The target was the DUF6916 domain-containing protein from Sphingomonas.

Target sequence: MTELLTSAMFTPHIGSAFSVRMHEYEDVLTLVEVGDLPHGLPSEAREPFTLLFKGASTSILFDQQILALEHPVLGVTEIMLTPCGRDSGGGCFHYEAVFN

Starting nanobody, numbered sequentially along the chain: QVQLVESGGGVVQTGDSLMLSCTVSGHTLSISSAGWFRQTPRKQREFVAAITSSRGIPIYGNSVKGRFTVSRDNAKNMVYLRMNSLKPEDTAVYFCAVLASRFVIITEPELYNYWGQGTQVTVSS

Predicted structure:
Amino acid sequence: MTELLTSAMFTPHIGSAFSVRMHEYEDVLTLVEVGDLPHGLPSEAREPFTLLFKGASTSILFDQQILALEHPVLGVTEIMLTPCGRDSGGGCFHYEAVFN
Amino acid sequence: QVQLVESGGGVVQTGDSLMLSCTVSGHTLSISSAGWFRQTPRKQREFVAAITSSRGIPIYGNSVKGRFTVSRDNAKNMVYLRMNSLKPEDTAVYFCAVLASRFVIITEPELYNYWGQGTQVTVSS
Repeated sequence: MTELLTSAMFTPHIGSAFSVRMHEYEDVLTLVEVGDLPHGLPSEAREPFTLLFKGASTSILFDQQILALEHPVLGVTEIMLTPCGRDSGGGCFHYEAVFN
Repeated sequence: QVQLVESGGGVVQTGDSLMLSCTVSGHTLSISSAGWFRQTPRKQREFVAAITSSRGIPIYGNSVKGRFTVSRDNAKNMVYLRMNSLKPEDTAVYFCAVLASRFVIITEPELYNYWGQGTQVTVSS
């Protein structure tokens, strides 16, 4: 089943945890923001949006790649995540997904 | 045989700049994350900077952010650390390290696969 992802699918889950694993590396990513990016193009196209996640690890950073994120309601969603920041004081890493 | 050789260390003055280089042999850097750590006597190795293999995204320790720049040259199999606005507290032995994974960066020294012998940087007041 190939469905187009939309911001509305994620908005109810702000604050909830997504699990990620790549080989032996794993983290828990909390969805902290869903941002809509209207562009004024034909309404038939999906509105662009972003997701912002905060990982729990302070020592493991996933580089830019497609990651399988597991959520109890949404199931497994494959998302291109890009590191975009870090909490101060050596804290957790932040990740962004952009959907155009 | 994987070998990492640091160069470019030396004695400099507060406020000076210095460039460290790390030559990697026996391993292809383009498929690895690379990092720099430093150590003073009686302390554990401190994370300084690291850079990913795919997009070359740099990560810095809080004490060096804004002053140091990490970079890589995959064609030459080299990693660099440019250190600006040096302070006496930057005095340390600097180590290059490589993690045999292109998809993660780890700030914990004990998880890195390969290490150089280190190069001394001394910053006079």

All structures and binding effects here were predicted by computation, and none was measured in an experiment.

The first mutant, p.Ser54Asn + p.Val104Ala, seemed to leave predicted affinity intact and was set aside. In CDR2, Ser54 had hydrogen-bonded to target Asp63, whereas Asn54 rested against target Gln64. In CDR3, Val104 had packed against target Tyr25 and Phe62, whereas Ala104 made backbone hydrogen bonds to target Asp63 and Gln65. The binder shifted its pose, and new contacts, including a salt bridge from its Arg55 to target Glu96, may have offset the losses.

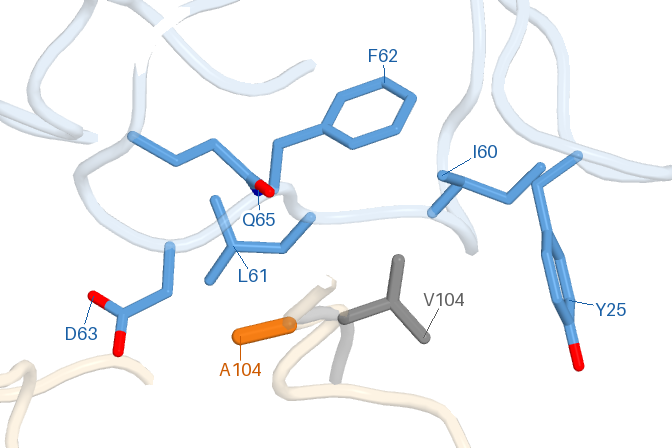
Position 104 in p.Val104Ala near target Tyr25, Phe62, Asp63 and Gln65, with the old side chain gray, the new one orange and target residues blue. In every panel, a dashed line is a polar contact in that particular model; the text goes by what most predictions agree on, which may be fewer bonds.

In the p.Ile59Phe + p.Phe103Trp mutant, the modelled interaction was preserved, and the working design stayed as it was. Phe59 in CDR2 kept the contact with target Leu61 and also reached Pro83 and Phe93. Trp103 in CDR3 added target His23 to its contacts with Met22 and Gln65, while keeping the backbone hydrogen bonds to Asp63 and Gln65. The larger rings touched more of the target without evident benefit.

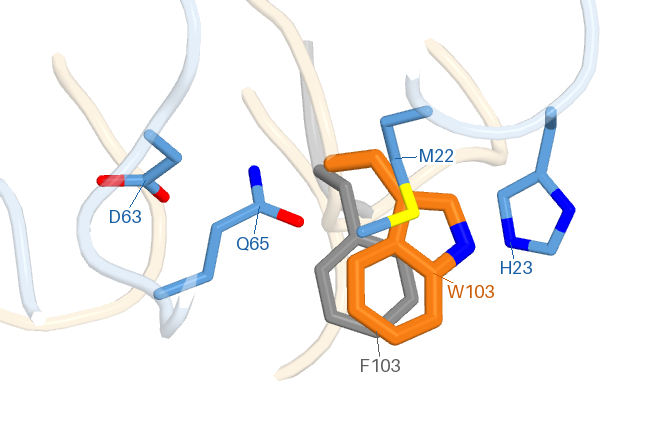
The p.Phe103Trp edit beside target Met22, His23, Asp63 and Gln65.

Compared with the working design, p.Ser54Tyr + p.Thr107Pro showed a loss of predicted affinity and was dropped. No reliable pose emerged, so only the old contacts offered clues. The backbone of Thr107 in CDR3 had bonded to that of target Ser59, and proline, lacking an amide hydrogen, could have disrupted such pairing. Tyrosine may also have been too bulky to replace Ser54 beside target Asp63.

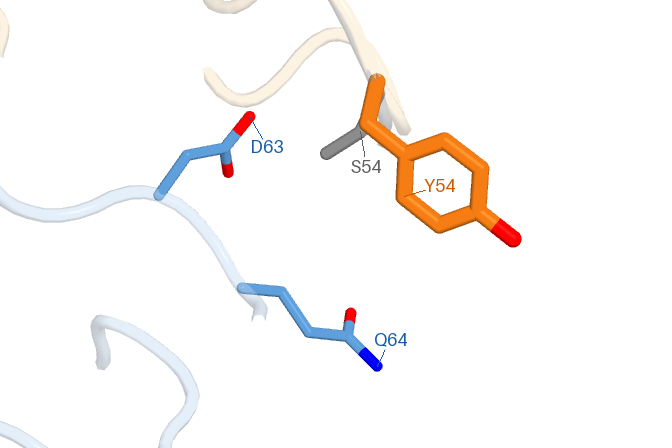
The p.Ser54Tyr edit laid onto the earlier design's pose, near target Asp63 and Gln64.

The edits p.Ser101Leu + p.Ile105Arg gave a worse predicted binder, which was discarded. Its placement was uncertain. In CDR3, Ser101 had only grazed target Tyr25, but Ile105 had both packed against target Leu61 and paired with its backbone. A charged arginine was plausibly a poor partner for that leucine, although neither edit was tested alone.

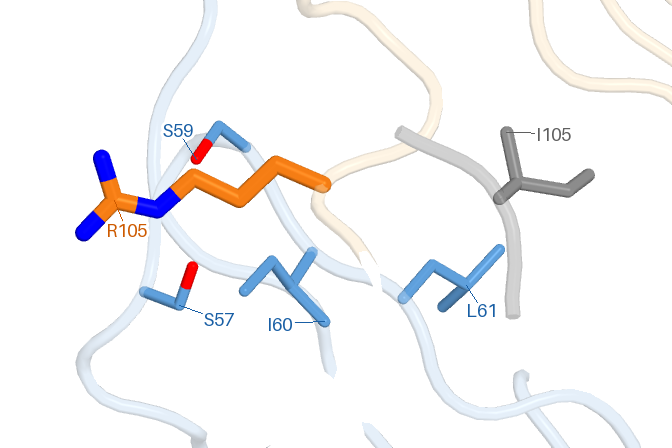
The p.Ile105Arg edit overlaid on the earlier design's pose, with target Ser59, Ile60 and Leu61.

Under p.Thr52Asn + p.Ile57Leu + p.Val104Ile, computed affinity hardly moved, and the working design was retained. In CDR2, Asn52 reproduced threonine's packing and hydrogen bond with target Asp63, while Leu57 touched target Gly85 instead of Pro83. Ile104, one carbon larger than valine, kept target Tyr25 and Phe62 and reached Met22. These conservative replacements largely maintained the existing chemistry.

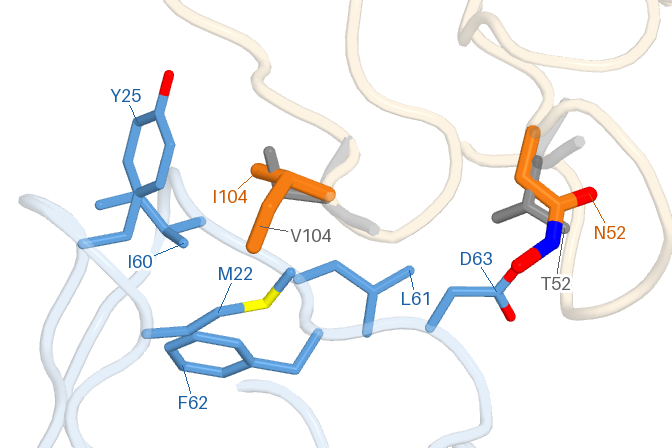
The p.Val104Ile and p.Thr52Asn edits among target Met22, Tyr25, Phe62 and Asp63.

The combination p.Ile59Lys + p.Leu99Ala + p.Phe103Leu seemed to diminish predicted affinity and was not kept. The complex could not be modelled with confidence. Lysine put a charge where Ile59 had met hydrophobic target Leu61, a possible cause. Leu99 in CDR3 had merely brushed target Tyr25, and Phe103 had lain against target Met22 and Gln65; the effect of shrinking them could not be separated out.

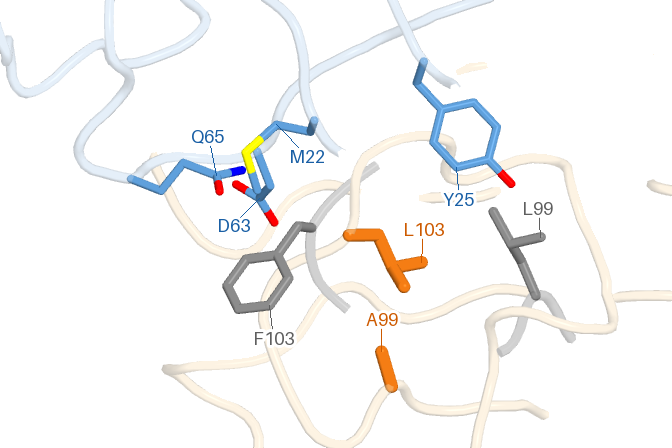
The p.Phe103Leu and p.Leu99Ala edits with target Met22, Tyr25, Asp63 and Gln65.

In the p.Thr52Arg + p.Ile105Tyr mutant, the predicted interaction was weakened, so it too was dropped. There was no dependable pose to inspect. Thr52 had fitted against target Asp63, and Ile105 against target Leu61. Arginine can pair with aspartate, but only with room to do so, and either large replacement may have crowded the interface.

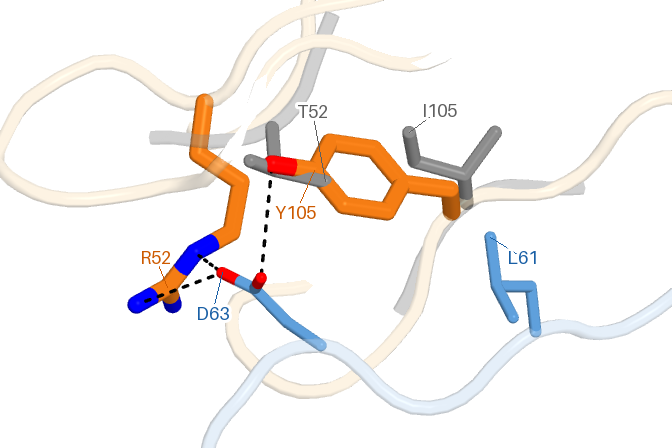
The p.Ile105Tyr and p.Thr52Arg edits near target Leu61 and Asp63.

Relative to the working design, p.Ser54Leu + p.Thr107Trp lost predicted affinity and was rejected. Its binding geometry remained unresolved. Leucine could not supply serine's side-chain hydrogen bond to target Asp63, and tryptophan brought a large ring to the point where the binder's backbone met target Ser59. Either might have been responsible.

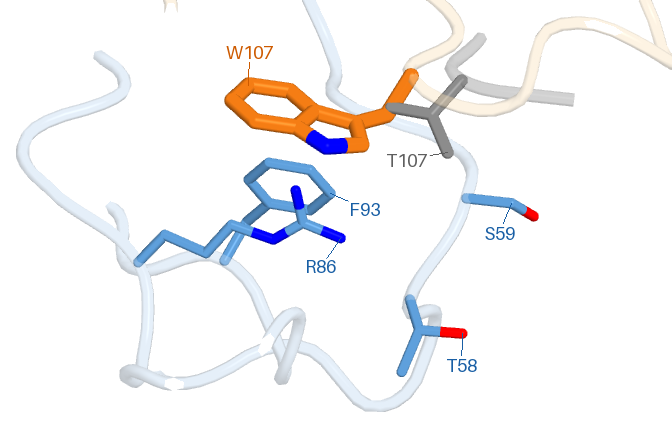
The p.Thr107Trp edit with target Thr58, Ser59, Arg86 and Phe93.

The edits p.Ile57Thr + p.Ile106Thr produced a far better predicted binder, which became the working design. Ile57 had packed against target Pro83; Thr57 hydrogen-bonded to target Asp63. In CDR3, Ile106 had only skimmed target Tyr25, Ser59 and Ile60; Thr106 hydrogen-bonded to the backbone of target Ser59. Binder Arg55 also settled against target Asp63, while binder Ile59 left target Leu61. Threonine retains isoleucine's branched shape but offers a hydroxyl, and at both sites it found a polar partner. That probably explained the gain, though the share of each edit was unknown.

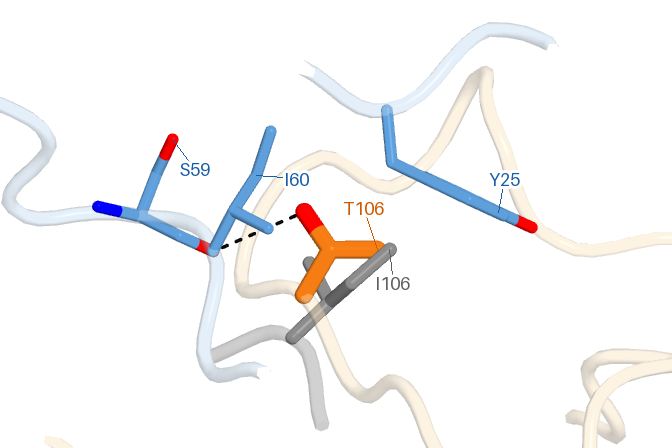
The p.Ile106Thr edit beside target Tyr25, Ser59 and Ile60.

Under p.Thr52His + p.Ser54Asp + p.Thr107Ile, predicted affinity fell steeply, and the edits were abandoned. No convincing pose was found. Thr52 and Ser54 had both hydrogen-bonded to target Asp63, so the new aspartate risked charge repulsion and the histidine risked crowding. Isoleucine also removed the hydroxyl from position 107, which had lain against target Ser59.

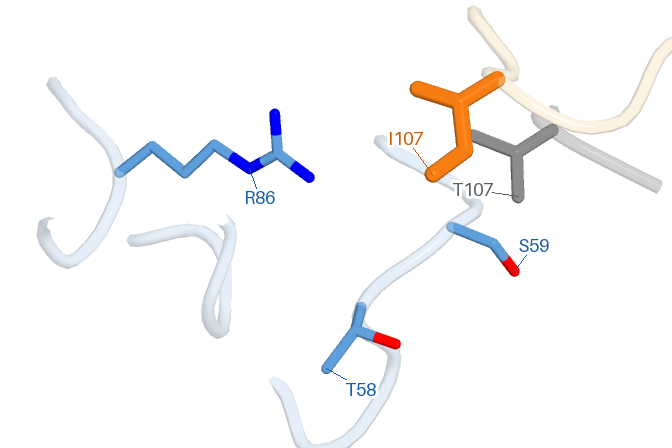
The p.Thr107Ile edit near target Thr58, Ser59 and Arg86.

The mutant p.Thr52Ile + p.Thr57Ile + p.Leu111His seemed to reduce modelled affinity and was not adopted. Ile52 packed against target Leu61 and Asp63, and Ile57 just reached target Pro83, but neither kept threonine's hydrogen bond to Asp63. Binder Ser54 lost its bond to that aspartate too. His111 in CDR3 touched target Tyr25 as leucine had, so the loss of polar partners around Asp63 was the likelier explanation.

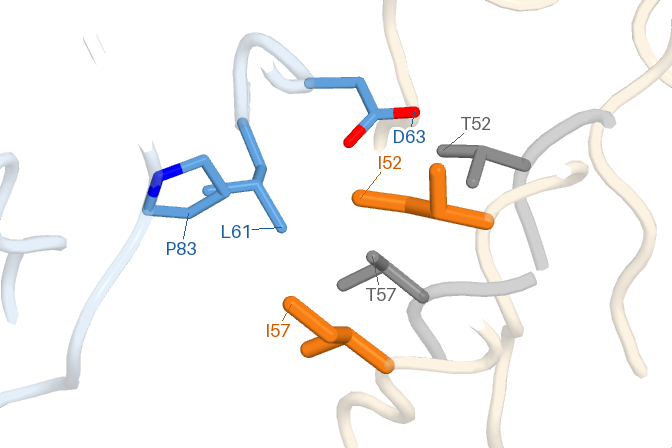
The p.Thr52Ile and p.Thr57Ile edits with target Leu61, Asp63 and Pro83.

In the p.Leu99Asn + p.Thr107Ile + p.Leu111Met mutant, the computed interaction was greatly weakened, and the working design stood. Leu99 had by now been packing against target Tyr25, which Asn99 scarcely reached. Met111 kept its contact with that tyrosine, and Ile107 kept both packing and backbone pairing with target Ser59. Binder Arg55 no longer rested on target Asp63. These modest differences did not explain so large a drop.

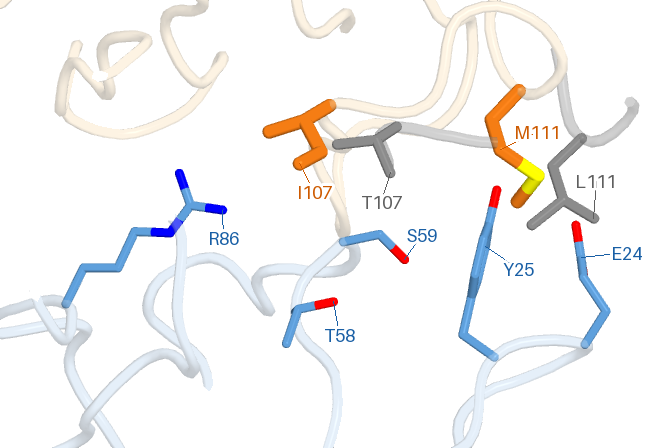
The p.Thr107Ile and p.Leu111Met edits near target Tyr25, Thr58, Ser59 and Arg86.

Against the working design, p.Thr52Ile + p.Gly56Asn showed lower predicted affinity and was set aside. Ile52 still touched target Asp63 but could not hydrogen-bond to it. Asn56 in CDR2 made a new bond to that aspartate, where glycine had had no stable contact. Gaining a hydrogen bond nearby was evidently not enough, perhaps because a nonpolar group now lay against the carboxylate or because the loop needed glycine's flexibility.

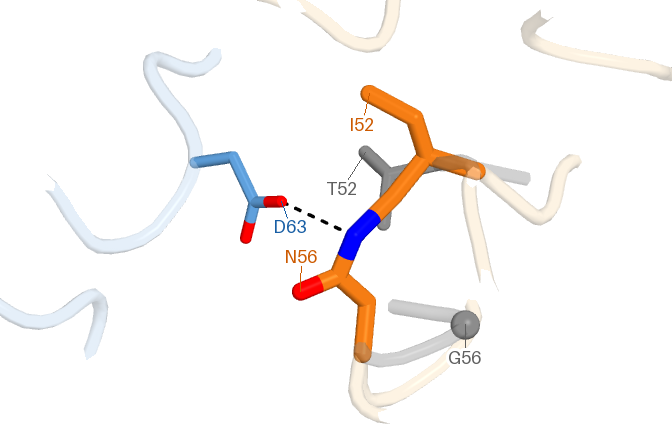
The p.Thr52Ile and p.Gly56Asn edits beside target Asp63.

The edits p.Thr52Ser + p.Arg55Gly + p.Val104Ile yielded a better predicted binder, and all were carried into the working design. Ser52 stayed against target Asp63 without threonine's hydrogen bond. Gly55 in CDR2 gave up arginine's salt bridge to target Asp63 and hydrogen bond to Gln64. Ile104 added target Ile60 to the contacts with Tyr25 and Phe62. Elsewhere, binder Thr57, Ile105 and Leu111 gained packing against target Pro83, Asp63 and Ile60, respectively. Closer packing may have outweighed the lost polar contacts, but Ile104 had appeared earlier in a neutral mutant and could not take sole credit.

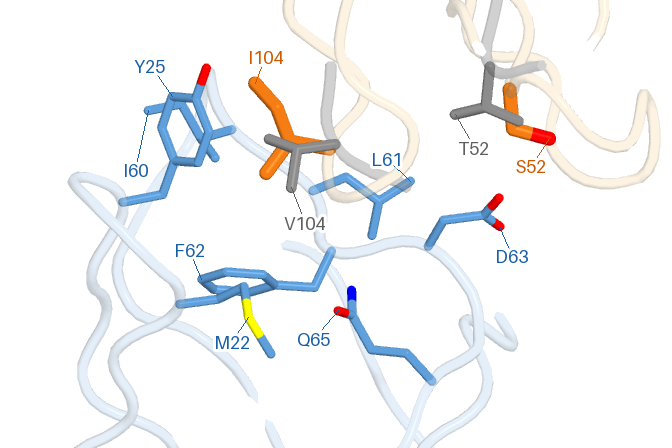
The p.Val104Ile and p.Thr52Ser edits with target Tyr25, Ile60, Phe62 and Asp63.

Under p.Ser54Asn + p.Ile104Ala + p.Thr106Ser, expected affinity moved sharply downward, and the mutant was discarded. Ala104 kept target Tyr25 but lost Ile60 and Phe62. Ser106 preserved the bond to the backbone of target Ser59, and Asn54, like serine, made only glancing contact. Binder Thr57 also lost its bond to target Asp63. Reduced hydrophobic packing plausibly contributed; the same residues at 54 and 104 had been tolerated in the first mutant, but in a shifted pose with compensating contacts.

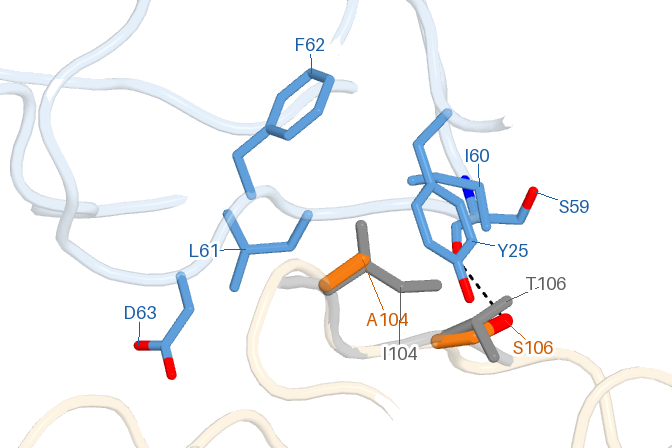
The p.Ile104Ala and p.Thr106Ser edits near target Tyr25, Ser59, Ile60 and Phe62.

The pair p.Arg102Lys + p.Thr107Ala seemed to diminish predicted affinity severely and was not kept. In CDR3, Lys102 was as marginal to target Asp63 as arginine had been. Ala107, however, lost the backbone pairing with target Ser59. Binder Glu108 lost its hydrogen bond to that serine, and binder Leu111 left target Ile60, although Phe103 gained target Tyr25. Threonine may have helped hold this stretch of loop in shape.

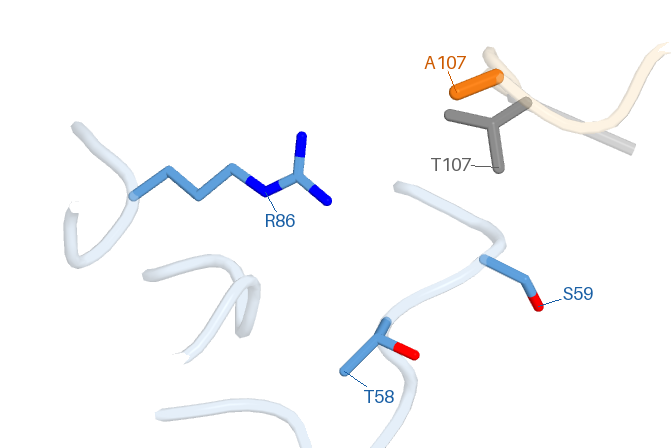
The p.Thr107Ala edit with target Thr58, Ser59 and Arg86.

In the p.Thr106Gly + p.Thr107Ile mutant, the predicted interaction was much weakened, leaving the working design unchanged. Gly106 had no hydroxyl to bond to the backbone of target Ser59. Ile107 kept its backbone pairing and packed against target Thr58 and Ser59, but binder Glu108 lost its bond to Ser59 and binder Ile105 its contact with target Asp63. New packing, including binder Ile59 against target Leu61, apparently could not replace the polar network.

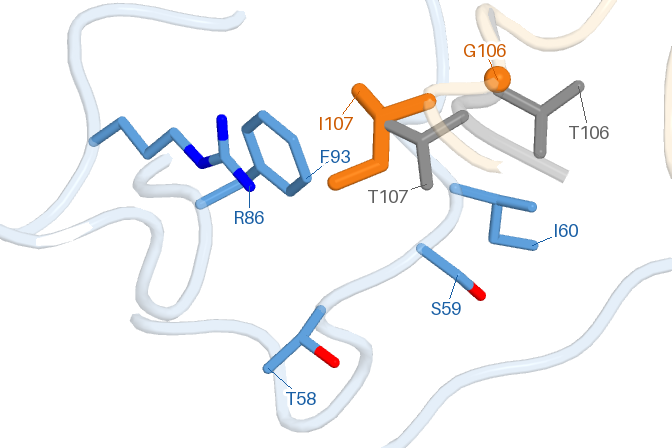
The p.Thr107Ile and p.Thr106Gly edits beside target Thr58, Ser59, Ile60 and Arg86.

Compared with the working design, p.Pro58Thr + p.Phe103Gly showed essentially no change in predicted affinity and was not adopted. Binder position 58 in CDR2 had no lasting target contact either way. Gly103 lost the ring's packing against target Met22 and His23 but kept the backbone bonds to Asp63 and Gln65, while binder Ile104 took up contact with Met22. Position 103 thus appeared to contribute mainly through its backbone.

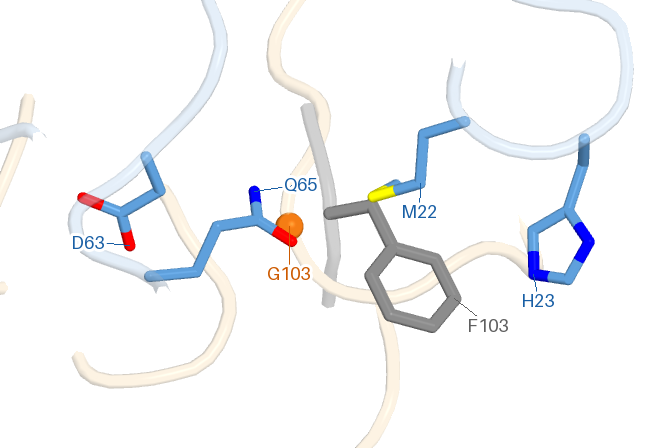
The p.Phe103Gly edit near target Met22, His23, Asp63 and Gln65.

The best design overall carried p.Thr52Ser + p.Arg55Gly + p.Ile57Thr + p.Val104Ile + p.Ile106Thr. It was predicted to bind far better than the starting nanobody, with moderate confidence in the modelled interface.

Final sequence: QVQLVESGGGVVQTGDSLMLSCTVSGHTLSISSAGWFRQTPRKQREFVAAISSSGGTPIYGNSVKGRFTVSRDNAKNMVYLRMNSLKPEDTAVYFCAVLASRFIITTEPELYNYWGQGTQVTVSS

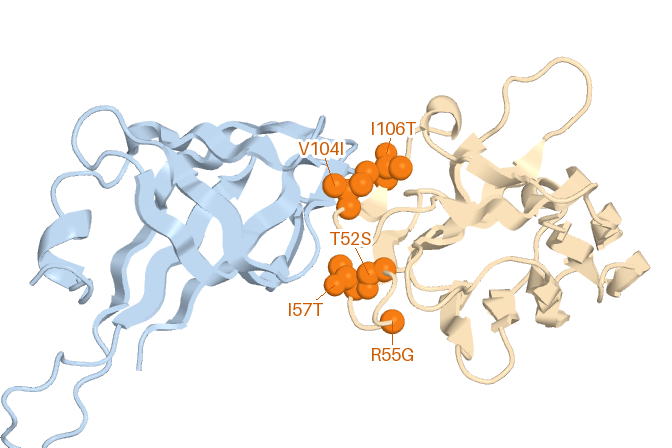
The whole final complex, with the target pale blue, the binder pale orange and side chains differing from the start as orange spheres.

For this target, the predictions favored a CDR3 whose backbone paired, through positions 103, 105 and 107, with target Asp63, Leu61 and Ser59. The side chain at 103 could be as large as tryptophan or absent. The preferred design placed branched hydrophobic residues at 104, against target Tyr25, Ile60 and Phe62, and at 105, against Leu61. Around target Ser59 it used polar residues: Thr106, Thr107 and Glu108. In CDR2, small polar side chains at 52 and 57 suited target Asp63, and the salt bridge from position 55 was dispensable. Binder Ile59 and Leu111 added packing against target Phe93 and Ile60, while framework Asn62 bonded to the backbone of target Gly89 and Gly90.

The predictions argued against bulky or nonpolar residues at 52 and 54, an acid near target Asp63, positive charges at binder positions 59 and 105, and stripping the hydroxyl from 57 or 106. Every mutant that replaced Thr107 was predicted to bind worse. Because edits always came in combination, each of these preferences remained an inference.